User: What surface of the target does the binder cover?

Reply: The target is a BD-FAE-like domain-containing protein from Paenibacillus sp. Leaf72. The binder lies along one of its beta strands and covers the largely hydrophobic surface beside it, reaching nearby loops and helices.

User: Here is the target: MVGISEGVKEFETDFYQDQTSEVKAVVNFYGASDMLQMSKYPSNTDHDAPESPASTLIGAPIQENKEKARLTNPIIYISKDKMLPPFLIMHGDKDDTVPFNQSVLIYEALKETQHDVTFYKVKGAGHGRGF

And the starting binder, a 66-residue minibinder: RHDYELKDNIARFRAKNGDIYYLQYAPLTPFSSLFFVYSENFKGVSKETLKEIAEVAKEVLEELLQ

Folding the sequences together gives this model.
């Protein structure tokens, strides 16, 4: 751990607005977009349950507070008039936790608003660590 | 395996094109694994470089989530 953390300038990048402050791309790995749709697909997790990570995030079962769940969906913040960097999305097509469709939703939203997006389906991959 | 330096959820690496990129891990929800990508310049990012960045981000994510 010697010295590298003190010599690295990356924590300063947010303050260099005239040099490197611009986001060049966004990389999204197996993310949920519309939590309200997760239970429409097979999953090893009951996302609607009050103890689920999704319900814990908003402080209520997601189907019982749909407006809070909706506000967490990145798709509602995408519009043709908003300048967004290129997106790269990756999702395993055998993901048994966050349905693959969740990445399809945001991919299509970005395409429909004419943003730059690339989507890699990782064949045979599950949720996360086997990519 | 890629070489990168990781501090405070920001990874720094030099791509094959010679440019340095910063990958800031920014989970918006417990299910989201997002990286915001910065560079030292205003050049566009080729698809080849974007794929390289994604491969590095995957390795960074594995380290962060262990």
């Amino acid at each position: 751990m010697v010295g590298i953390s003190e010599g690295v300038k990356e924590f300063e990048t947010d303050f260099y607005q005239d040099q490197t402050s611009e986001v060049k791309a966004v990389v999204n790995f197996y993310g949920a977009s519309d939590m309200l749709q997760m239970s429409k697909y097979p999953s090893n997790t009951d996302h609607d349950a009050p103890e689920s990570p999704a319900s814990t995030l908003i402080g209520a079962p997601i189907q019982e507070n749909k407006e809070k769940a909706r506000l967490t969906n990145p798709i509602i913040y995408i519009s043709k008039d908003k300048m967004l960097p290129p997106f790269l999305i990756m999702h395993g097509d055998k993901d048994d936790t966050v349905p693959f469709n969740q990445s399809v939703l945001i991919y299509e939203a970005l395409k429909e608003t004419q943003h730059d997006v690339t989507f890699y389906k990782v064949k045979g991959a599950g949720h996360g660590r086997g990519f | 395996r890629h070489d990168y330096e990781l501090k405070d959820n920001i990874a720094r690496f030099r791509a094959k094109n010679g440019d340095i990129y910063y990958l800031q891990y920014a989970p918006l929800t417990p299910f989201s694994s997002l990286f915001f990508v910065y560079s030292e310049n205003f050049k566009g990012v080729s698809k080849e470089t974007l794929k390289e960045i994604a491969e590095v981000a995957k390795e960074v994510l594995e380290e962060l989530l262990q």

How do they fit together?

Reply: The binder's fourth strand pairs with the target through backbone hydrogen bonds, from binder Ser33, Phe35 and Val37 to the stretch between target Lys24 and Phe29. The binder's helix rests against target Phe29 and Leu88, and a loop sets binder Phe31 near target Pro53 and Val98. Every structure and binding effect here comes from computation, with no experiment behind it.

User: In the first round, does glutamate 40 to serine strengthen the binder's hold on the target?

Reply: No, predicted binding stays roughly where it was. Binder Glu40, in a loop, has no steady contact, and serine only grazes target Asp18. Binder Lys7 newly meets target Val8 and Phe11, to no evident benefit. The start remains the parent sequence, the best so far, on which each edit is made.

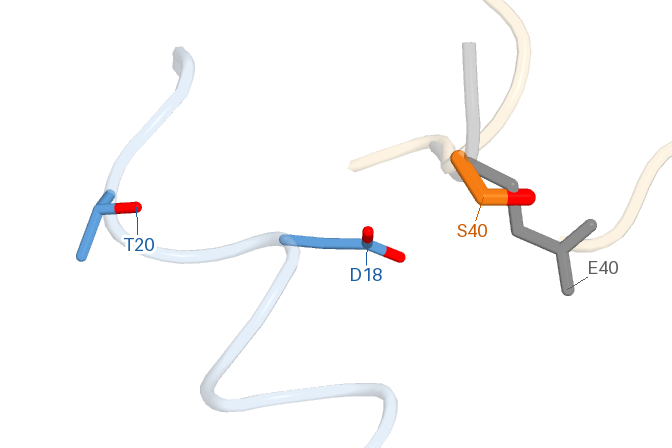
Glutamate 40 to serine near target Asp18 and Thr20, with the old side chain gray, the new one orange and target residues blue. These views use one predicted model apiece and draw its polar contacts as dashes; only those that persist from model to model count as bonds in the text.

User: Would phenylalanine 35 to glutamate help or hurt the interaction?

Reply: Hurt, and severely, in the prediction. Binder Phe35 sits in the pairing strand, its backbone bonded to target Val27 and its ring against target Phe29. With glutamate, no reliable bound arrangement emerges. Burying a charge on this greasy surface is probably too costly.

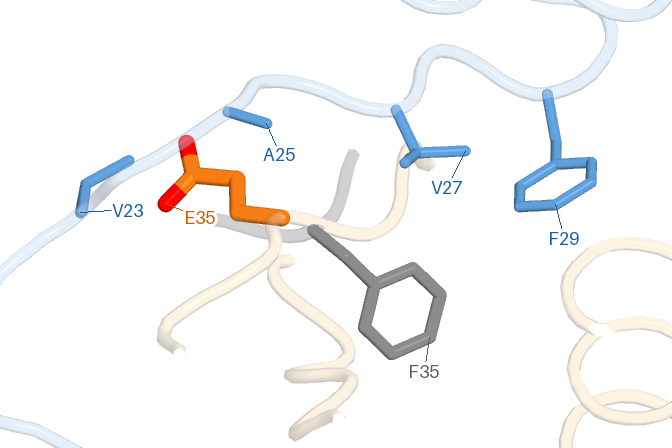
Phenylalanine 35 to glutamate, with target Val23, Ala25, Val27 and Phe29.

User: Is binding impaired by phenylalanine 36 to leucine?

Reply: No, it's predicted to be preserved. Binder Phe36, next along the strand, rests on target Val23 and Val26, and leucine keeps Val23. A smaller hydrophobic group seems sufficient, but with no gain the parent sequence stands.

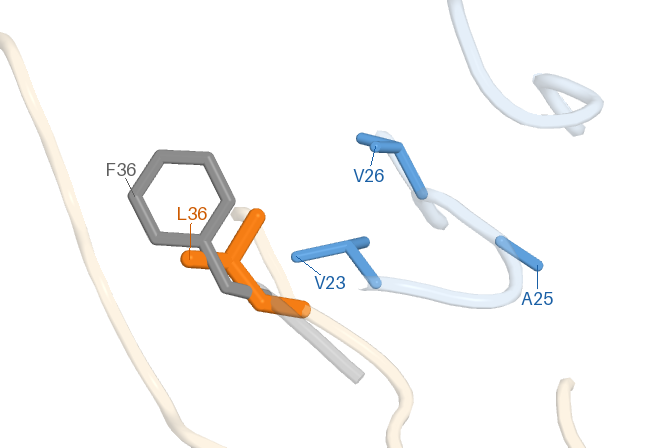
Phenylalanine 36 to leucine, with target Val23, Ala25 and Val26.

User: Do isoleucine 10 to valine, serine 33 to tyrosine and leucine 61 to phenylalanine together strengthen the hold?

Reply: No, predicted binding gets far weaker, and the binder's placement becomes uncertain. Binder Ile10, in the second strand, only brushes target Phe11, whereas Ser33 and the helix's Leu61 both lie against target Phe29 and Tyr30. Larger rings may crowd that spot, though no single edit can be blamed.

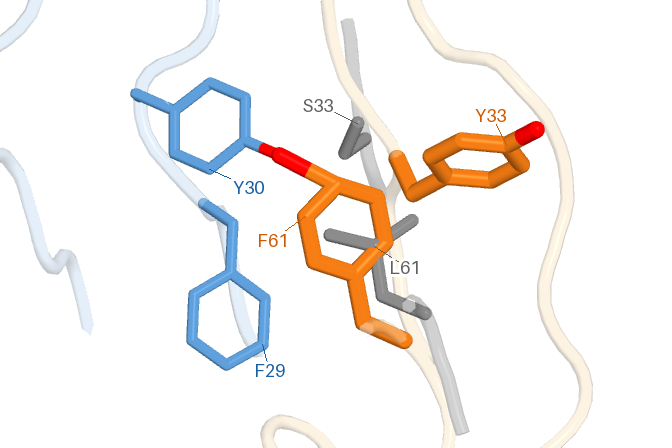
Serine 33 to tyrosine and leucine 61 to phenylalanine, with target Phe29 and Tyr30.

User: Would alanine 54 to arginine help or hurt?

Reply: Help, according to the prediction. From the binder's helix, Ala54 touches target Leu88, while arginine reaches target Met90 and Tyr120. Its long side chain plausibly covers surface that a methyl group cannot. Binder Phe35 also gains target Val27, and binder Leu50 gains target Pro86. This becomes the parent sequence.

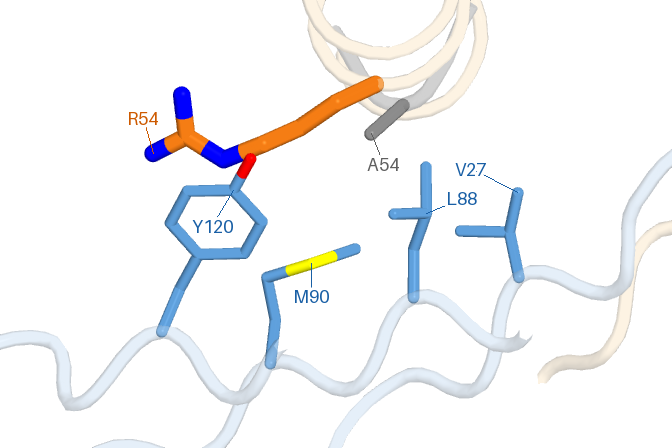
Alanine 54 to arginine, with target Val27, Leu88, Met90 and Tyr120.

User: Is binding impaired by phenylalanine 35 to isoleucine?

Reply: Yes, the predicted loss is large. Isoleucine keeps the backbone bond to target Val27 but loses the ring's packing against target Val27 and Phe29. Since glutamate also fares badly, the position seems to need phenylalanine's size and flat shape as well as its hydrophobicity.

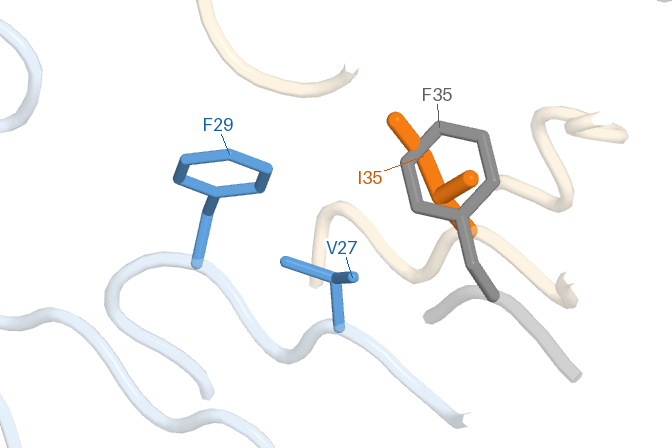
Phenylalanine 35 to isoleucine, with target Val27 and Phe29.

User: Do threonine 29 to serine, serine 33 to glutamine and valine 37 to threonine strengthen the hold?

Reply: No, modelled binding gets much weaker, with no dependable placement. In the parent sequence, loop residue Thr29 skims target Leu57, Ser33 hydrogen-bonds to target Phe29 and Tyr30, and Val37 pairs with target Lys24 and Ala25. Extra bulk at 33 or polarity at 37 could upset the pairing, but this round cannot separate the edits.

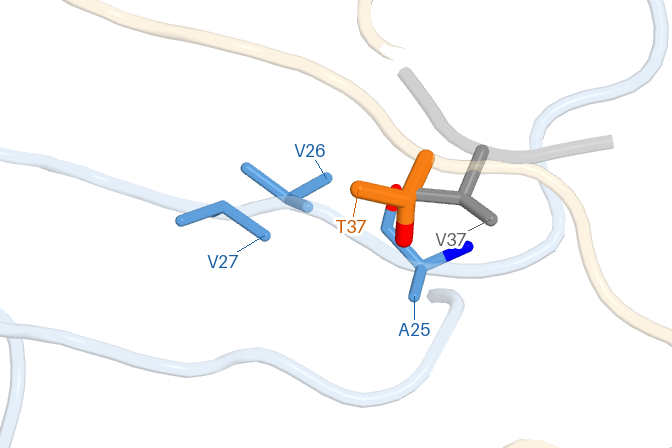
Valine 37 to threonine, with target Ala25, Val26 and Val27.

User: Would threonine 29 to serine alone help or hurt?

Reply: Neither, really, in the prediction. Both side chains make only light contact with target Leu57, so the methyl group appears dispensable. That points to the strand edits as the likelier trouble in the previous round. The parent sequence keeps threonine.

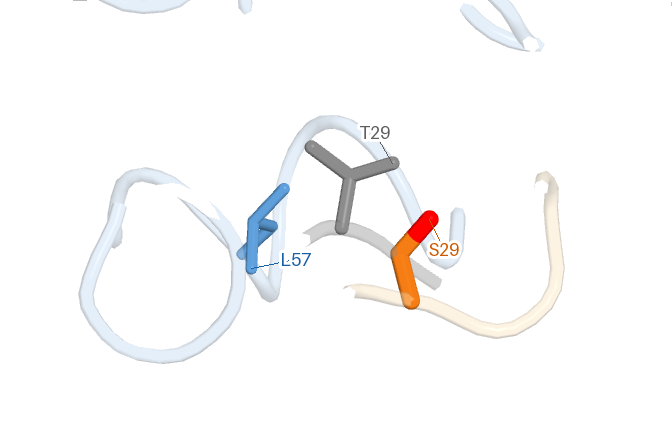
Threonine 29 to serine, with target Leu57.

User: Is binding impaired by phenylalanine 42 to asparagine?

Reply: Not at all; it's predicted to be enhanced. Binder Phe42, in the loop after the pairing strand, grazes target Glu22 and Lys24, and asparagine grazes only Lys24. The contacts don't explain the gain, though a polar group may suit these charged neighbours better. Asn42 joins the parent sequence.

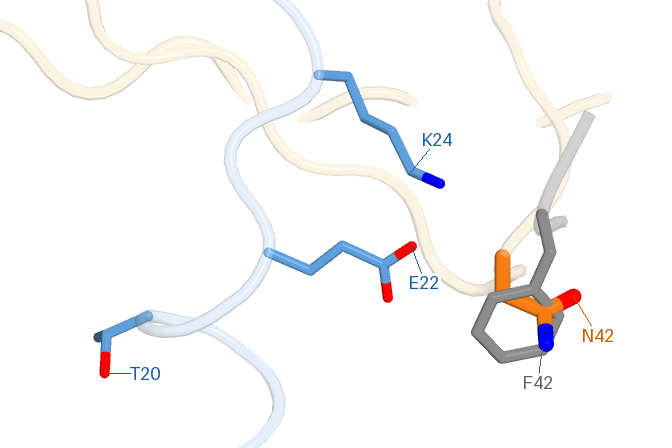
Phenylalanine 42 to asparagine, with target Thr20, Glu22 and Lys24.

User: Do leucine 50 to isoleucine, arginine 54 to leucine and leucine 65 to valine strengthen the hold?

Reply: No, predicted binding gets weaker. All lie in the binder's helix. Ile50 keeps target Leu88 but loses Pro86, and Val65 gives up a faint contact with target Tyr30. Leu54 retains target Met90 and Tyr120 and adds Phe29, so touching more residues is no guarantee. Beta-branched isoleucine and valine suit helices less well than leucine, which may contribute, but the cause isn't isolated.

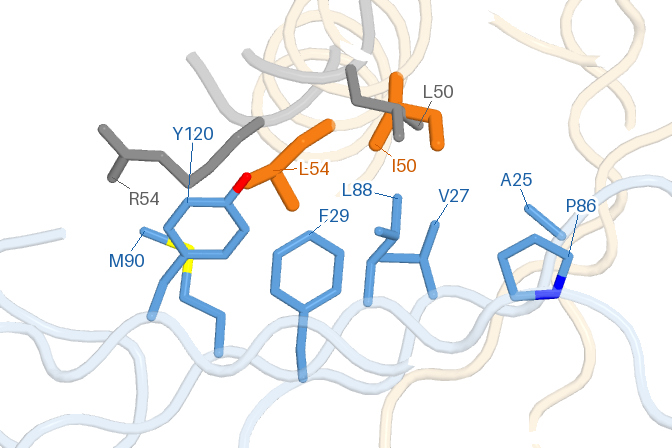
Arginine 54 to leucine and leucine 50 to isoleucine, with target residues including Phe29, Pro86, Leu88, Met90 and Tyr120.

User: Would phenylalanine 31 to tyrosine, asparagine 42 to glutamate and arginine 54 to alanine help or hurt?

Reply: Neither, as modelled. Binder Tyr31 keeps the ring's contacts and adds hydrogen bonds to target His47 and the backbone of target Ala54. Binder Glu42 makes a backbone hydrogen bond to target Lys24. Meanwhile, binder Ala54 falls back from target Met90 and Tyr120 to Leu88. The new bonds may offset losing arginine, but none of these edits is kept.

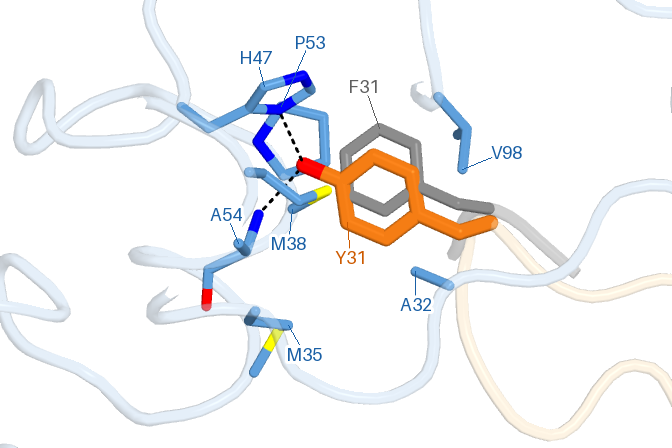
Phenylalanine 31 to tyrosine, with target residues including Met38, His47, Pro53, Ala54 and Val98.

User: Is binding impaired by threonine 29 to leucine?

Reply: No, computed binding is preserved. Threonine rests on target Leu57, while leucine lightly touches that residue and target Ala32, Thr72 and Pro74. Binder Phe31 loses target Ala32 and Ala54. The added bulk seems to find no snug fit, and threonine stays.

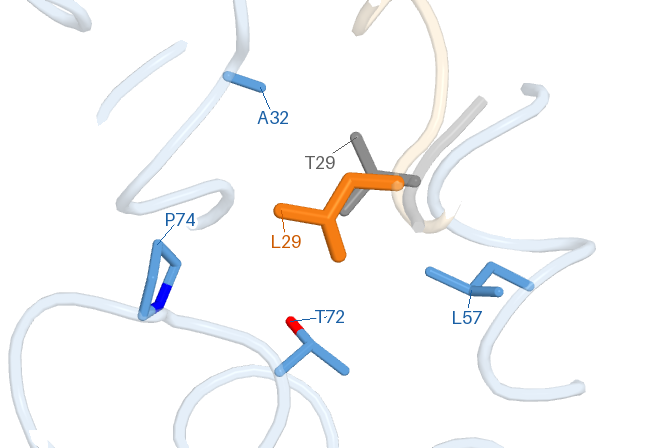
Threonine 29 to leucine, with target Ala32, Leu57, Thr72 and Pro74.

User: With Arg54 and Asn42 now in the binder, does phenylalanine 36 to leucine strengthen the hold?

Reply: No, predicted binding again stays about level. The ring's packing on target Val23 and Val26 gives way to glancing contact with Ala25 and Val26. Binder Leu34 picks up target Val26, perhaps compensating. The parent sequence is unchanged.

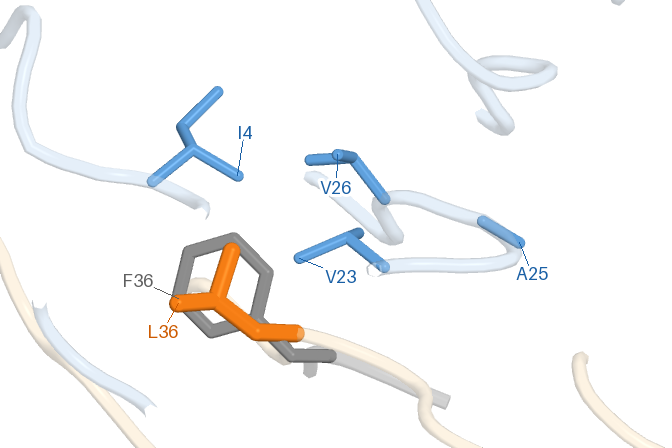
Phenylalanine 36 to leucine, with target Ile4, Val23, Ala25 and Val26.

User: Would valine 37 to glutamate, leucine 50 to tryptophan and leucine 61 to proline help or hurt?

Reply: Hurt badly, by the prediction, leaving no trustworthy bound structure. Binder Val37 normally covers target Ala25, Leu50 meets target Pro86 and Leu88, and Leu61 meets target Phe29. A buried charge, an oversized ring or a helix-breaking proline could each be responsible.

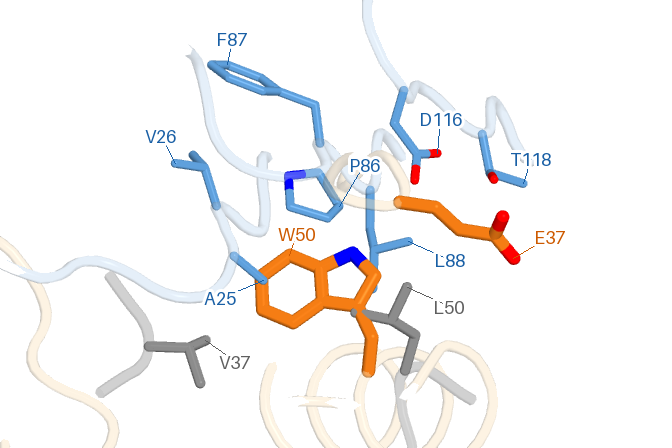
Leucine 50 to tryptophan and valine 37 to glutamate, laid onto the parent sequence's pose, with target residues including Ala25, Val26, Pro86 and Leu88.

User: Is binding impaired by leucine 34 to phenylalanine, asparagine 42 to phenylalanine and arginine 54 to alanine?

Reply: Yes, heavily in the model, and the binder shifts position. In the pairing strand, Phe34 adds target Val26 to leucine's contact with Asn28. Binder Phe42 reaches target Gln19 and bonds through backbone to Lys24, while binder Ala54 trades target Met90 and Tyr120 for Leu88. Both earlier gains are undone here, so the ring at 34 cannot take the blame alone.

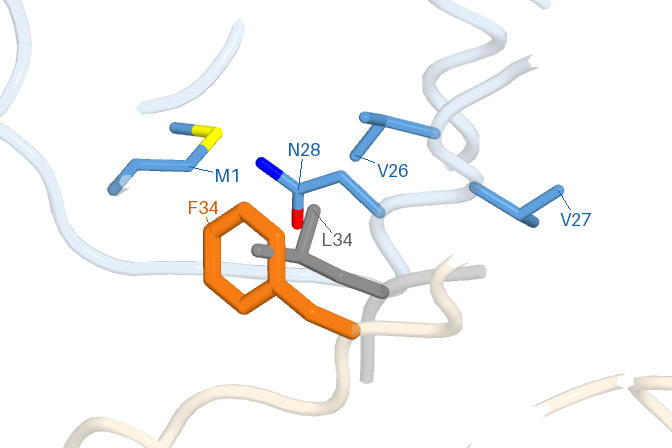
Leucine 34 to phenylalanine, with target Met1, Val26, Val27 and Asn28.

User: Do alanine 26 to asparagine, leucine 28 to proline and lysine 58 to threonine strengthen the hold?

Reply: Yes, they strengthen predicted binding. Binder loop positions 26 and 28 have no steady target contact before or after, and helix position 58 lies against target Phe29 and Phe131 with either side chain. Binder Leu34 moves from target Asn28 to Val26. Proline might stiffen the loop leading to binder Phe31, but the contacts offer no clear explanation, and the credit belongs to the set. All three enter the parent sequence.

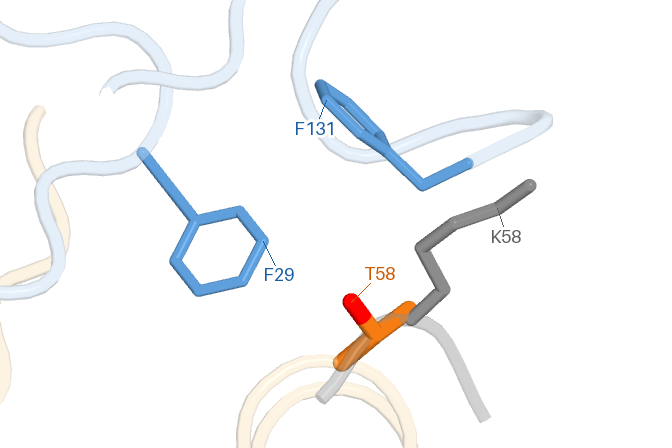
Lysine 58 to threonine, with target Phe29 and Phe131.

User: Would threonine 29 to leucine, phenylalanine 36 to leucine and lysine 43 to alanine help or hurt?

Reply: Neither, really; predicted binding is about the same. Binder Leu29 sits more loosely on target Leu57, and Leu36 more loosely on target Val23 and Val26. Loop position 43 loses its backbone hydrogen bond to target Lys24. Binder Asn42 gains a bond to that lysine and binder Lys47 forms a salt bridge with target Asp116, possibly balancing the losses. The parent sequence stands.

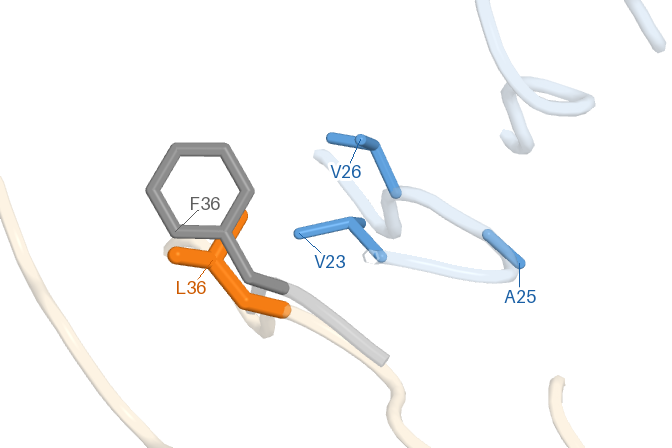
Phenylalanine 36 to leucine, with target Val23, Ala25 and Val26.

User: Which design comes out best overall?

Reply: The one carrying Asn26, Pro28, Asn42, Arg54 and Thr58. It is predicted to bind far better than the start, with a confidently modelled interface.

Its sequence is: RHDYELKDNIARFRAKNGDIYYLQYNPPTPFSSLFFVYSENNKGVSKETLKEIREVATEVLEELLQ

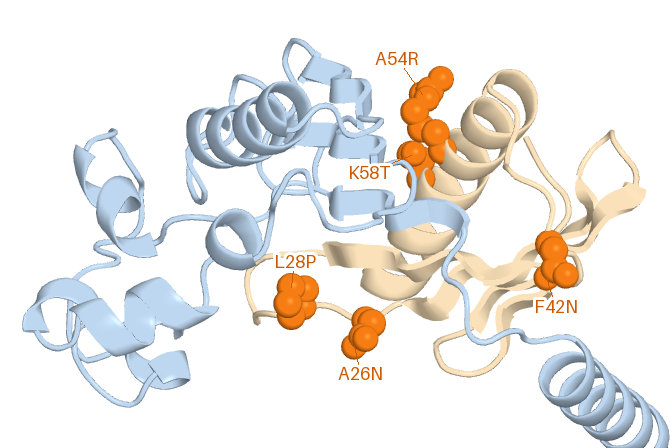
The whole final complex, with the target pale blue, the binder pale orange and side chains that differ from the start as orange spheres.

User: What does this target want from a binder?

Reply: The predictions favor a strand paired with the target's Lys24 to Phe29 stretch through binder positions 33, 35 and 37. The clearest side-chain preference is phenylalanine at 35, against target Val27 and Phe29. Small Ser33 and hydrophobic Val37 look worth keeping, though they are only changed alongside other edits.

On the binder's helix, the predictions favor arginine at 54, reaching target Met90 and Tyr120, with Leu50 by target Pro86 and with Ala57, Thr58 and Leu61 around target Phe29. In the loops, the favored design has an aromatic ring at 31, near target Pro53 and Val98, and polar asparagine at 42. Asn26, Pro28 and Thr58 are supported only as a group. There is latitude at binder positions 29, 36 and 40.

The predictions argue against glutamate or isoleucine at 35. More tentatively, they disfavor bulk at 33, polarity or charge at 37, and large rings or proline where the helix meets the target.